The starting design was an antibody Fv that sat across two helices and a neighbouring loop of its target, the nitrogen regulation response regulator GlnG from Tepidiforma. All structures and binding outcomes here came from a structure prediction model, and none was measured in an assay.

Target sequence: MTGADTPARRILVIDDEPSVRSMLTRALAVWQFEAVAVPTAEEALARLRSGEQFACILLDLTMPGMGGEAALREIEALAPGTPVVLMSGYPRDDLARQGRHFLAKPFDLETLRTLLDRVGAA

Starting design: VH: QVQLVESGPEMRKPGESLKISCKTSGYSFTKYLIAWVRQLPGKGLQWMGIIDPFSSYTRYHPSVQGHVTMSTDSSLTTAYLQWSSLKASDTGIYYCARVNVLPWDDSDYESWGQGTLVTVSS VL: DIQLTQSPDSLAVSLGERATINCKSSQSLVDSINGKNLLAWYQHKSGQPPKLLFFWASERASGVSDRFSGSGSGTDFTLTIDNLQAEDVALYYCQHNDPPNTNFGQGTKLEIK

Here is the predicted structure of the unmutated complex.
């Protein structure tokens, strides 16, 4: 059995930009993660409600529709043991001080991998 | 000012070992992937595989899996391609190239080494 | 799995004329997420590394002359070189670039007639 066969190698990616979703899918594939990429928080919540499980959730805070904090609350209620990494194009030192996992855009492969390791998704 | 500088030409006999190098500069080594691409006599370009210098994850083309080994040394910002036992059919030119799959910079395969000629003959 | 077939294998074109190189893939190269064609073109001159010409089928790489153009979608792609010049003599490759994996077409040799 390899790491590719475990359910814990699925990553939910929530970002409204198709180019970002596509590139994250490719980057995660480098490390043998399976990305499930959705354009909205609403679609992410539908998948979580259906019982899909993920090793980690990458959530873009700047999506249209449901606000980032409201989406995060719903996600944590539906998947309380699943690490959530927040993404934004603006620095959010306040989130880091609150103990939240955060990726400031733009980020590189090294930074993404380090955070995935930190949250235990790898 | 990204540069990839490969080691010089090599002549070997079948069954001998060889390690060639790709020294990089002008960028942060662990933030990008390195691919190896070869051109065999009378053939086109063939992708051989890719390595992540940060995590050491590798992916090999099936035609070279088990025959070559890719590695890196981050302190020397250098990628390596090596054979434990060369074959005459390994004769060709070997290129390294920089790859970035993240959405912030579409620079995949824009920066290449100059190529290393490997000649394997009795 | 994805096979790229270029045509012709070689061609000779007079200076100042148009060269046309085709690339056909065994499967659609459209990224289902972003809608981009994951196809690139390269120029490879003897003694030099490959030079990227186009990515996403038609997006020009930095430093590439406007005499070159890339087009096509799905499974059929074309590289066109207008007003052919002597420095355009090279091997040309299409590439399916779907990191971490990639592969190349067999190449097309372009010569001056």
């Amino acid at each position: 059995m390899t790491g590719a066969d475990t359910p814990a190698r699925r990553i939910l990616v929530i970002d409204d930009e198709p180019s970002v979703r596509s590139m994250l899918t490719r980057a995660l594939a480098v490390w043998q993660f399976e990305a499930v990429a959705v354009p909205t928080a609403e679609e992410a919540l539908a998948r979580l409600r259906s019982g899909e499980q993920f090793a980690c959730i990458l959530l873009d805070l700047t999506m249209p529709g449901m606000g980032g904090e409201a989406a995060l609350r719903e996600i944590e209620a539906l998947a309380p043991g699943t690490p959530v990494v927040l993404m934004s194009g603006y620095p959010r030192d306040d989130l880091a001080r609150q103990g939240r996992h955060f990726l400031a855009k733009p980020f590189d492969l090294e930074t993404l991998r380090t955070l995935l390791d930190r949250v235990g998704a790898a | 000012q990204v540069q990839l500088v490969e080691s010089g030409p090599e002549m070997r006999k079948p069954g001998e070992s060889l390690k060639i190098s790709c020294k990089t500069s002008g960028y942060s080594f662990t933030k990008y992937l390195i691919a190896w691409v070869r051109q065999l006599p009378g053939k086109g370009l063939q992708w051989m595989g890719i390595i992540d210098p940060f995590s050491s994850y590798t992916r090999y083309h099936p035609s070279v899996q088990g025959h070559v080994t890719m590695s890196t040394d981050s302190s020397l910002t250098t990628a390596y391609l090596q054979w434990s036992s060369l074959k005459a059919s390994d004769t060709g030119i070997y290129y390294c190239a920089r790859v970035n799959v993240l959405p912030w910079d579409d620079s995949d395969y824009e920066s290449w080494g100059q190529g290393t000629l490997v000649t394997v003959s009795s | 799995d994805i096979q790229l077939t270029q045509s012709p294998d070689s061609l000779a074109v007079s200076l100042g004329e148009r060269a046309t190189i085709n690339c056909k893939s065994s499967q659609s190269l459209v990224d289902s997420i972003n809608g981009k064609n994951l196809l690139a073109w390269y120029q490879h001159k003897s003694g030099q590394p490959p030079k990227l010409l186009f990515f996403w089928a038609s997006e020009r790489a930095s430093g590439v002359s406007d005499r070159f153009s890339g087009s096509g979608s799905g499974t059929d792609f074309t590289l066109t070189i207008d007003n052919l010049q002597a420095e355009d003599v090279a091997l040309y490759y299409c590439q399916h670039n779907d990191p971490p994996n990639t592969n190349f077409g067999q190449g097309t040799k372009l010569e001056i007639k």

Residues are numbered sequentially along each chain, and the binder's are marked heavy or light. Heavy CDR3, from V101 to W104, lay against target M23, R26, A27 and the stretch from K105 to L109. Heavy CDR1 and CDR2 reached target V30, W31, E110 and R113, while the light chain covered the helix bearing target S22 and R26. Each variant was made from the best design so far, called the template, and compared with it.

Changing heavy D to M at position 52 and heavy F to H at position 54 was predicted to weaken binding greatly. Heavy D52 had hydrogen-bonded to target W31, and heavy F54 had rested against target E110, R113 and T114. Methionine is a poor hydrogen-bond partner and histidine is more polar than phenylalanine, but the variant could not be placed reliably enough to show what mattered.

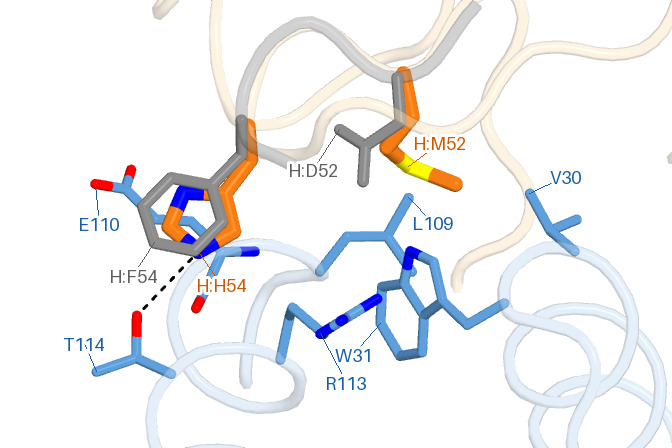
Heavy D52 to M and F54 to H are shown near target W31, E110 and R113, with old side chains gray, new ones orange and target residues blue. Throughout, dashed lines are the polar contacts of just the one model drawn; some don't hold up in repeat predictions, and the text doesn't count them.

Heavy F to M at position 54, with light D to M at position 31, gave a far poorer predicted binder. Light D31 had made a hydrogen bond to target S22 and a salt bridge to target R26. Its charge and the heavy-chain ring were removed together, and no dependable pose emerged.

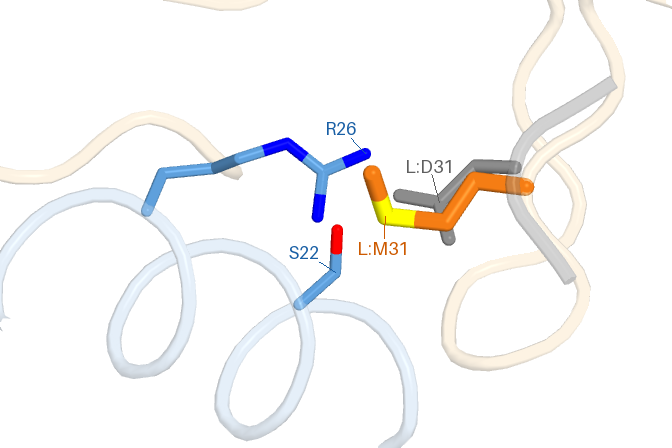
Light D31 to M is overlaid on the template's pose beside target S22 and R26.

With heavy S to A at position 55 and light D to Q at position 31, the Fv was predicted to bind much more weakly. Alanine lacks the hydroxyl that heavy S55 could offer in its hydrogen bond to target W31, and glutamine cannot form a salt bridge with target R26. The variant's own contacts were uncertain.

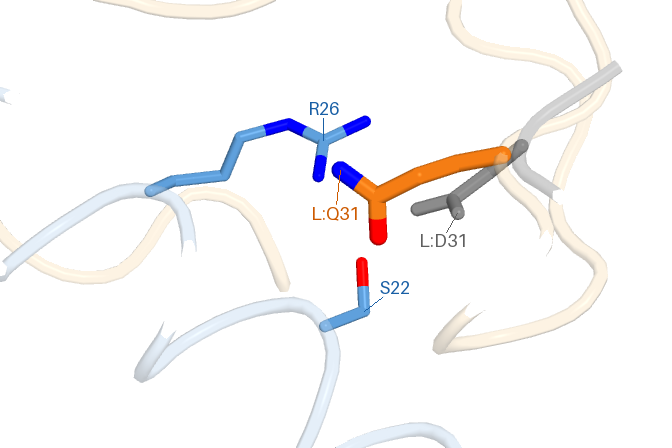
Light D31 to Q is superimposed on the template's pose near target S22 and R26.

Two light-chain changes, D to P at position 31 and L to F at position 38, left predicted binding about the same, and the template stayed. Proline made no lasting contact, while phenylalanine lay against target R26 as leucine had. The light D31 salt bridge was therefore dispensable here, perhaps because an aromatic ring beside the arginine compensated.

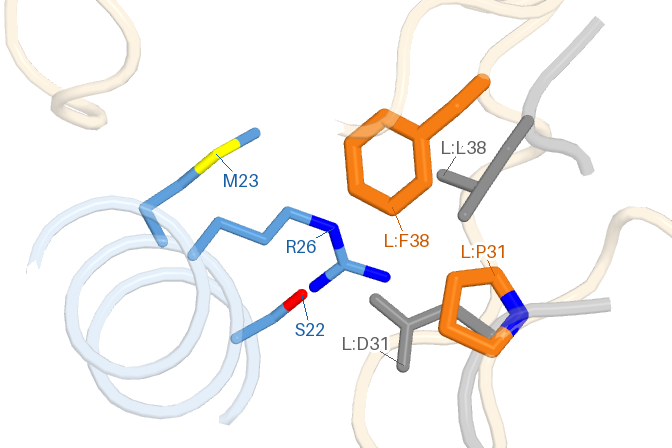
Light L38 to F and D31 to P are shown with target S22, M23 and R26.

Heavy W to V at position 104 and light P to F at position 99 were together predicted to weaken binding. The tryptophan had covered target K105, P106 and F107 and hydrogen-bonded to the F107 backbone. Valine, much shorter and without a side-chain donor, lost touch with that loop. Light F99 reached target V30, but light P100 gave up its contact there.

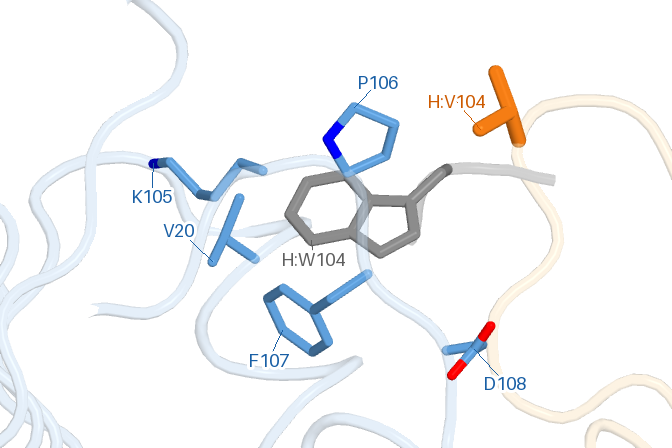
Heavy W104 to V is shown beside target V20 and the loop from K105 to D108.

A far poorer predicted binder came from heavy T to W at position 30 and heavy V to A at position 101. The threonine had hydrogen-bonded to target E110, and the valine had nestled among target R26, A27 and L109. Added bulk at one site or lost packing at the other could have been responsible, but there was no trustworthy pose to inspect.

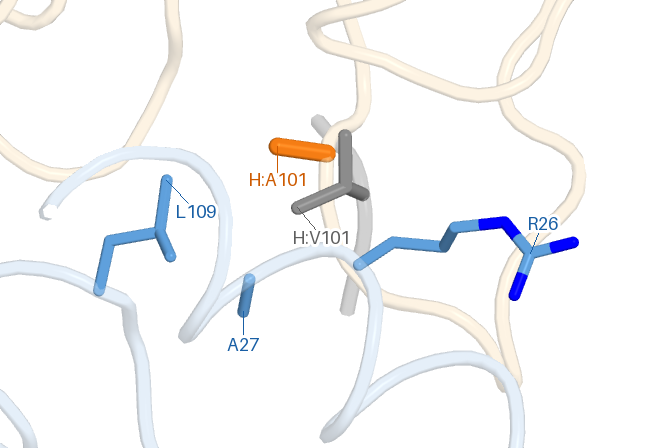
Heavy V101 to A is laid onto the template's pose among target R26, A27 and L109.

The variant carrying heavy D to L at position 52 and heavy V to F at position 101 was predicted to bind more weakly. Leucine still touched target W31 but lost the hydrogen bond. Phenylalanine kept the valine's partners and added target V30, while heavy L33 lost target V30 and L109, suggesting that the ring displaced a neighbour.

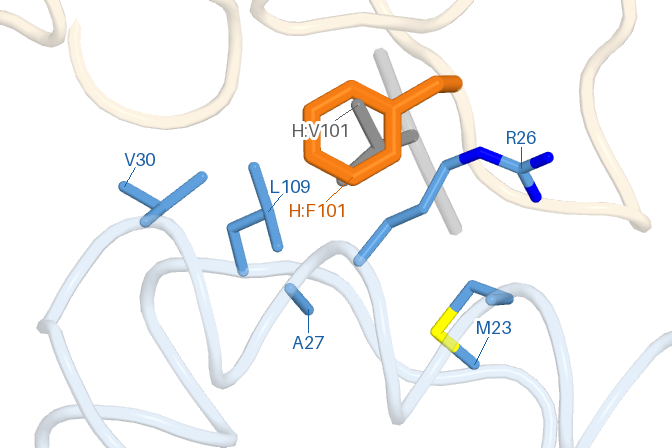
Heavy V101 to F is shown among target R26, A27, V30 and L109.

Heavy L to F at position 33, paired with heavy D to R at position 52, was predicted to weaken binding sharply. Heavy L33 had fitted against target V30 and L109, and arginine replaced the hydrogen-bond acceptor facing target W31 with a long, positive donor. Crowding or mismatched chemistry was plausible, although the binder's placement was unresolved.

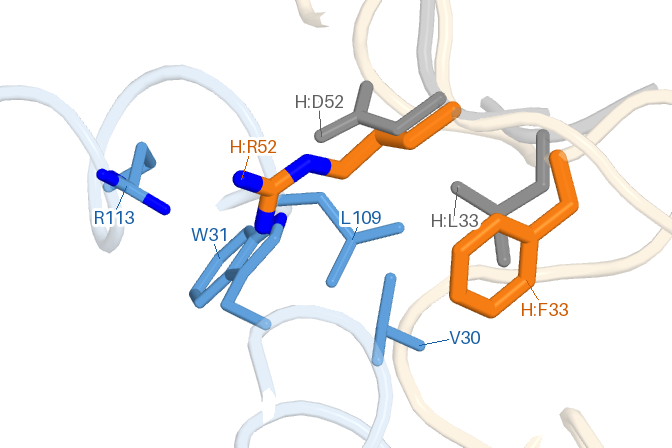
Heavy D52 to R and L33 to F are overlaid on the template's pose near target V30, W31, L109 and R113.

Changing heavy S to H at position 55 and heavy R to Y at position 59 made a poorer predicted binder. Histidine traded the hydrogen bond to target W31 for one to target D117 and leaned on target R113. Tyrosine lost the arginine's bond to the backbone of target A29 and only grazed target Q32. The new contacts apparently did not repay the old.

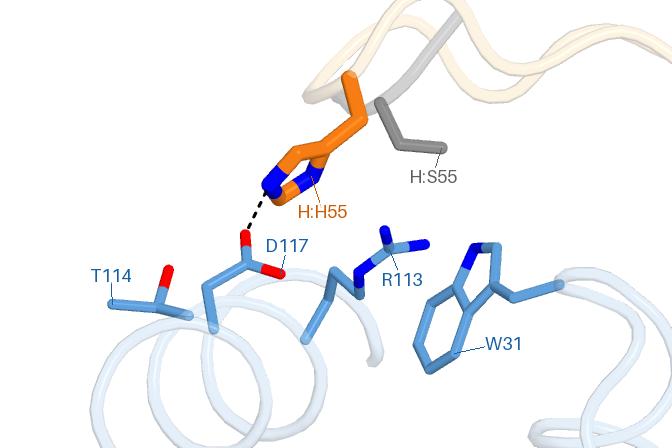
Heavy S55 to H is shown with target W31, R113, T114 and D117.

Heavy Y to I at position 57, with light N to S at position 101, was predicted to strengthen binding, and this variant became the template. Isoleucine stayed against target W31 but dropped the tyrosine's contact with target R113, and heavy P103 gained target S19. Light position 101 had no persistent contact before or after. A compact hydrophobic side chain may suit target W31, though neither change was tested alone.

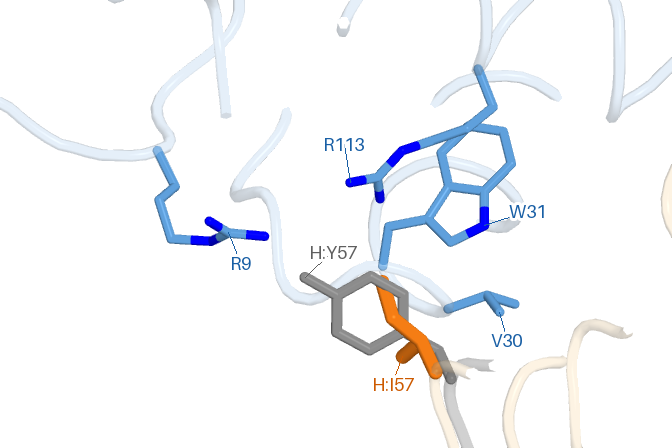
Heavy Y57 to I is shown near target V30, W31 and R113.

With heavy I to F at position 57 and light P to F at position 99, the design was predicted to bind far more weakly. Heavy F57 spread across target V30, W31 and Q32, and light F99 added target V30 to its contact with R26. As in the earlier light F99 variant, light P100 lost target V30, so the rings may have crowded an occupied patch.

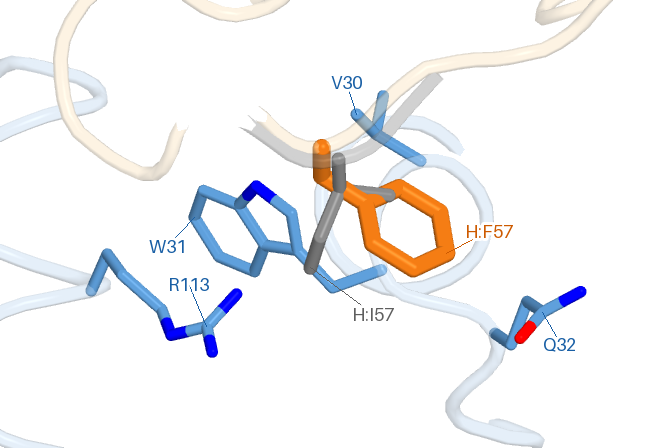
Heavy I57 to F is shown beside target V30, W31, Q32 and R113.

A poorer predicted binder resulted from heavy S to Y at position 28 and heavy L to V at position 102. The serine had only brushed target E110, and tyrosine found no stable partner. Valine kept target M23 and L109 but lost D108, possibly because it has less reach than leucine.

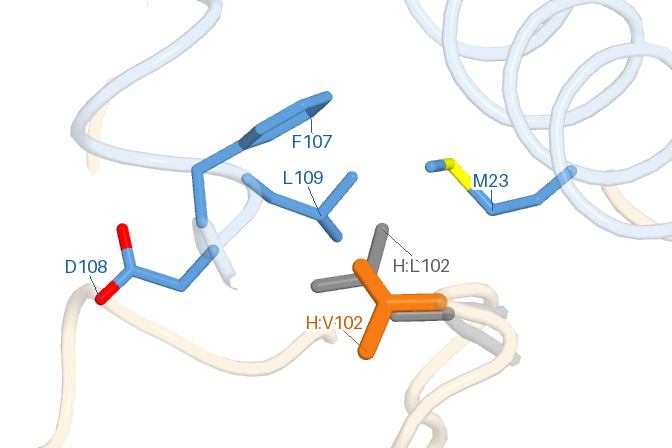
Heavy L102 to V is shown among target M23, F107, D108 and L109.

Heavy F to N at position 54 and heavy W to I at position 104 were predicted to weaken binding. Asparagine retained target E110 but lost R113 and T114. Isoleucine held none of the tryptophan's contacts with target M23, K105, P106 and F107. As with valine earlier, hydrophobicity alone seemed unable to replace the broad ring.

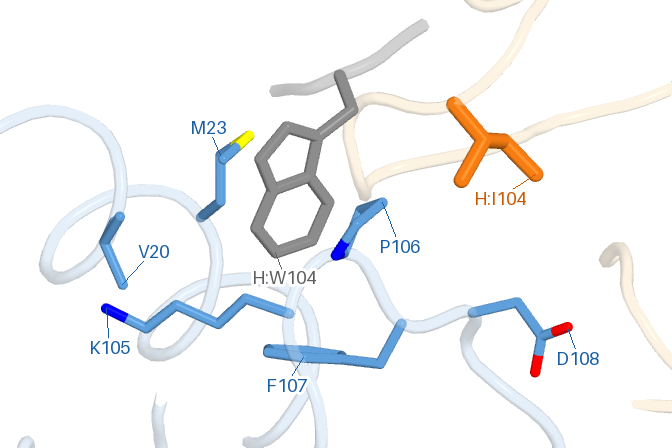
Heavy W104 to I is shown with target V20, M23 and the loop from K105 to D108.

Changing heavy D to Q at position 52 and heavy F to V at position 54 produced a much poorer predicted binder. Glutamine preserved a hydrogen bond to target W31, so that bond alone was not enough. Valine lost target R113 and T114, and heavy S55 also slipped off target R113. The cost may have come from the missing ring, the missing negative charge or both.

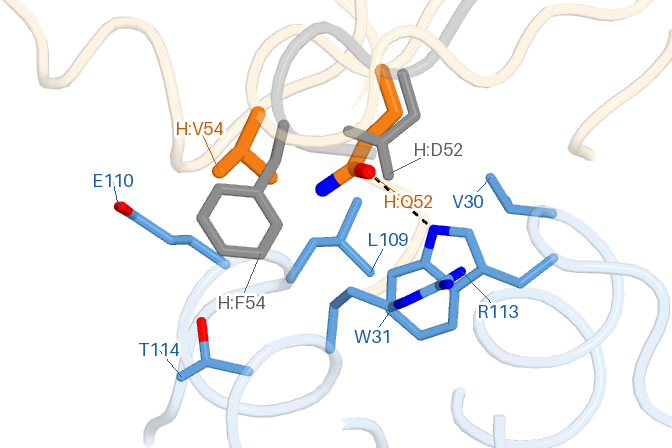
Heavy D52 to Q and F54 to V are shown near target W31, E110, R113 and T114.

Light N to L at position 34 and light P to V at position 100 made little difference to predicted binding and were not kept. Leucine held target P18 and exchanged target S22, hydrogen bond included, for S19. Valine lost target A29 but kept V30, which light P99 now also touched. These light-chain contacts seemed to tolerate rearrangement.

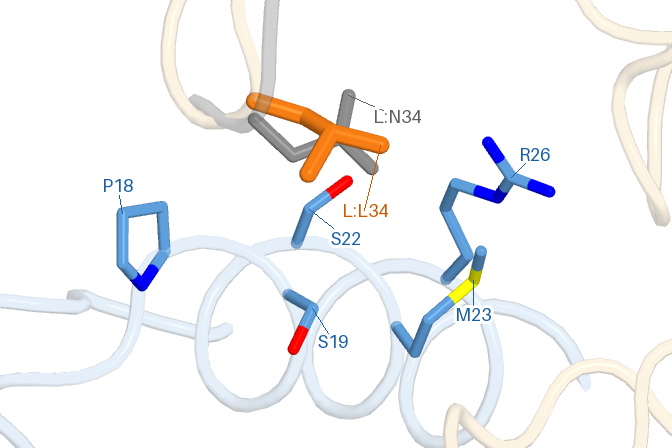
Light N34 to L is shown beside target P18, S19 and S22.

The variant with heavy Y to L at position 109 and light V to L at position 30 was predicted to bind more tightly and became the template. Neither position held a steady target contact before or after, so direct contacts did not explain the gain. Elsewhere, heavy I50 gained target V30 and heavy L102 gained target A27 and F107, while contacts with target S19, R26 and R113 were lost by heavy P103, light P99 and heavy S55, respectively. The loops may have settled differently.

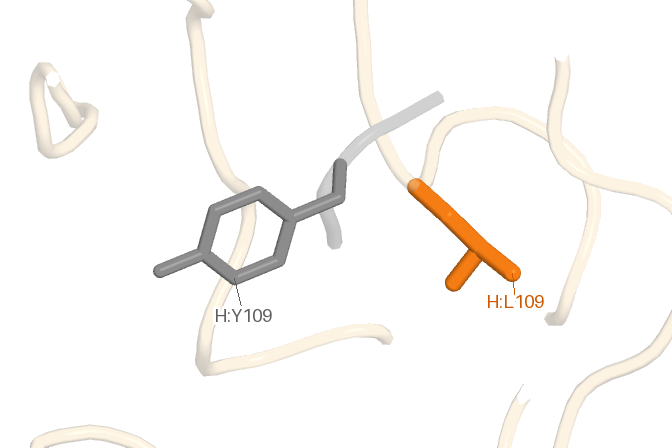
Heavy Y109 to L is shown with the old binder laid onto the new pose and no target residue close enough to draw.

Heavy F to Q at position 54, together with heavy R to F at position 59, was predicted to weaken binding severely. Heavy F54 had lain against target E110 and R113, while heavy R59 had touched target Q32 and donated a hydrogen bond to the A29 backbone, which a phenyl ring cannot do. No reliable pose showed what replaced these contacts.

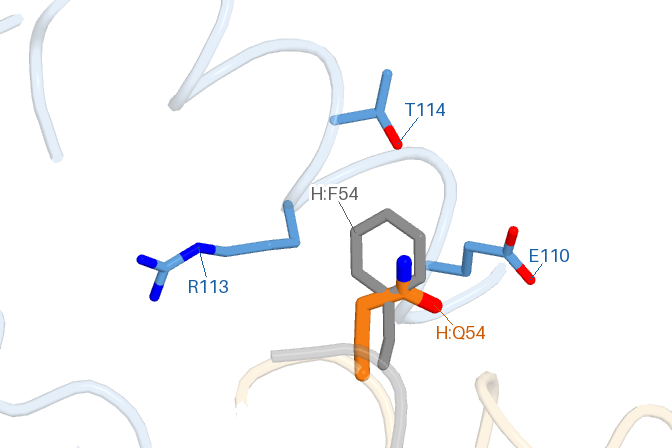
Heavy F54 to Q is overlaid on the template's pose beside target E110, R113 and T114.

The best design overall carried heavy Y to I at position 57, heavy Y to L at position 109, light V to L at position 30 and light N to S at position 101. It was a far better predicted binder than the starting design, and its interface was modelled with confidence.

Final design: VH: QVQLVESGPEMRKPGESLKISCKTSGYSFTKYLIAWVRQLPGKGLQWMGIIDPFSSITRYHPSVQGHVTMSTDSSLTTAYLQWSSLKASDTGIYYCARVNVLPWDDSDLESWGQGTLVTVSS VL: DIQLTQSPDSLAVSLGERATINCKSSQSLLDSINGKNLLAWYQHKSGQPPKLLFFWASERASGVSDRFSGSGSGTDFTLTIDNLQAEDVALYYCQHNDPPSTNFGQGTKLEIK

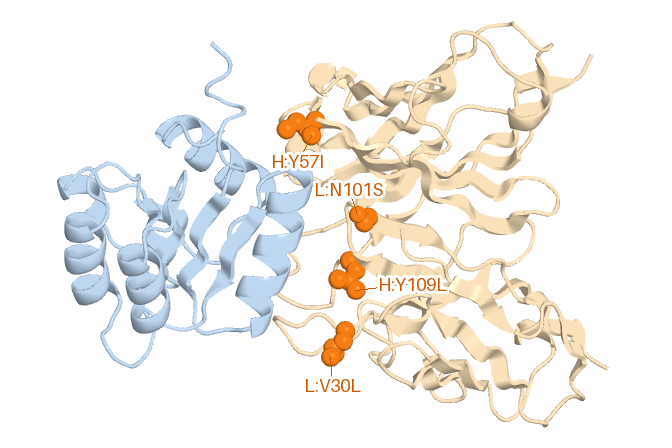
The whole final complex is shown with the target pale blue, the binder pale orange and the side chains that differ from the start as orange spheres.

Against this target, the predictions favored a closely fitted hydrophobic centre. That meant aliphatic side chains at heavy L33, V101 and L102 around target L109, and the large ring of heavy W104 across target K105 to F107, with its backbone hydrogen bond. Beside this centre, they favored phenylalanine at heavy 54 against target E110 and R113, aspartate at heavy 52 and isoleucine at heavy 57 facing target W31, and a donor such as heavy R59 for the target A29 backbone. Heavy T30 and K31 supplied polar partners for target E110 and D108. Light D31 and N34 did the same around target S22 and R26, although each could be replaced in one pairing without evident cost.

The predictions disfavored variants that shrank heavy L102 or W104, replaced heavy D52, F54 or R59, or added aromatic bulk around target V30, even when new contacts appeared. Because changes always came in pairs, these preferences remained inferences about individual positions. Both predicted gains left the central contact residues in place and included changes at loop positions with no steady contact to the target.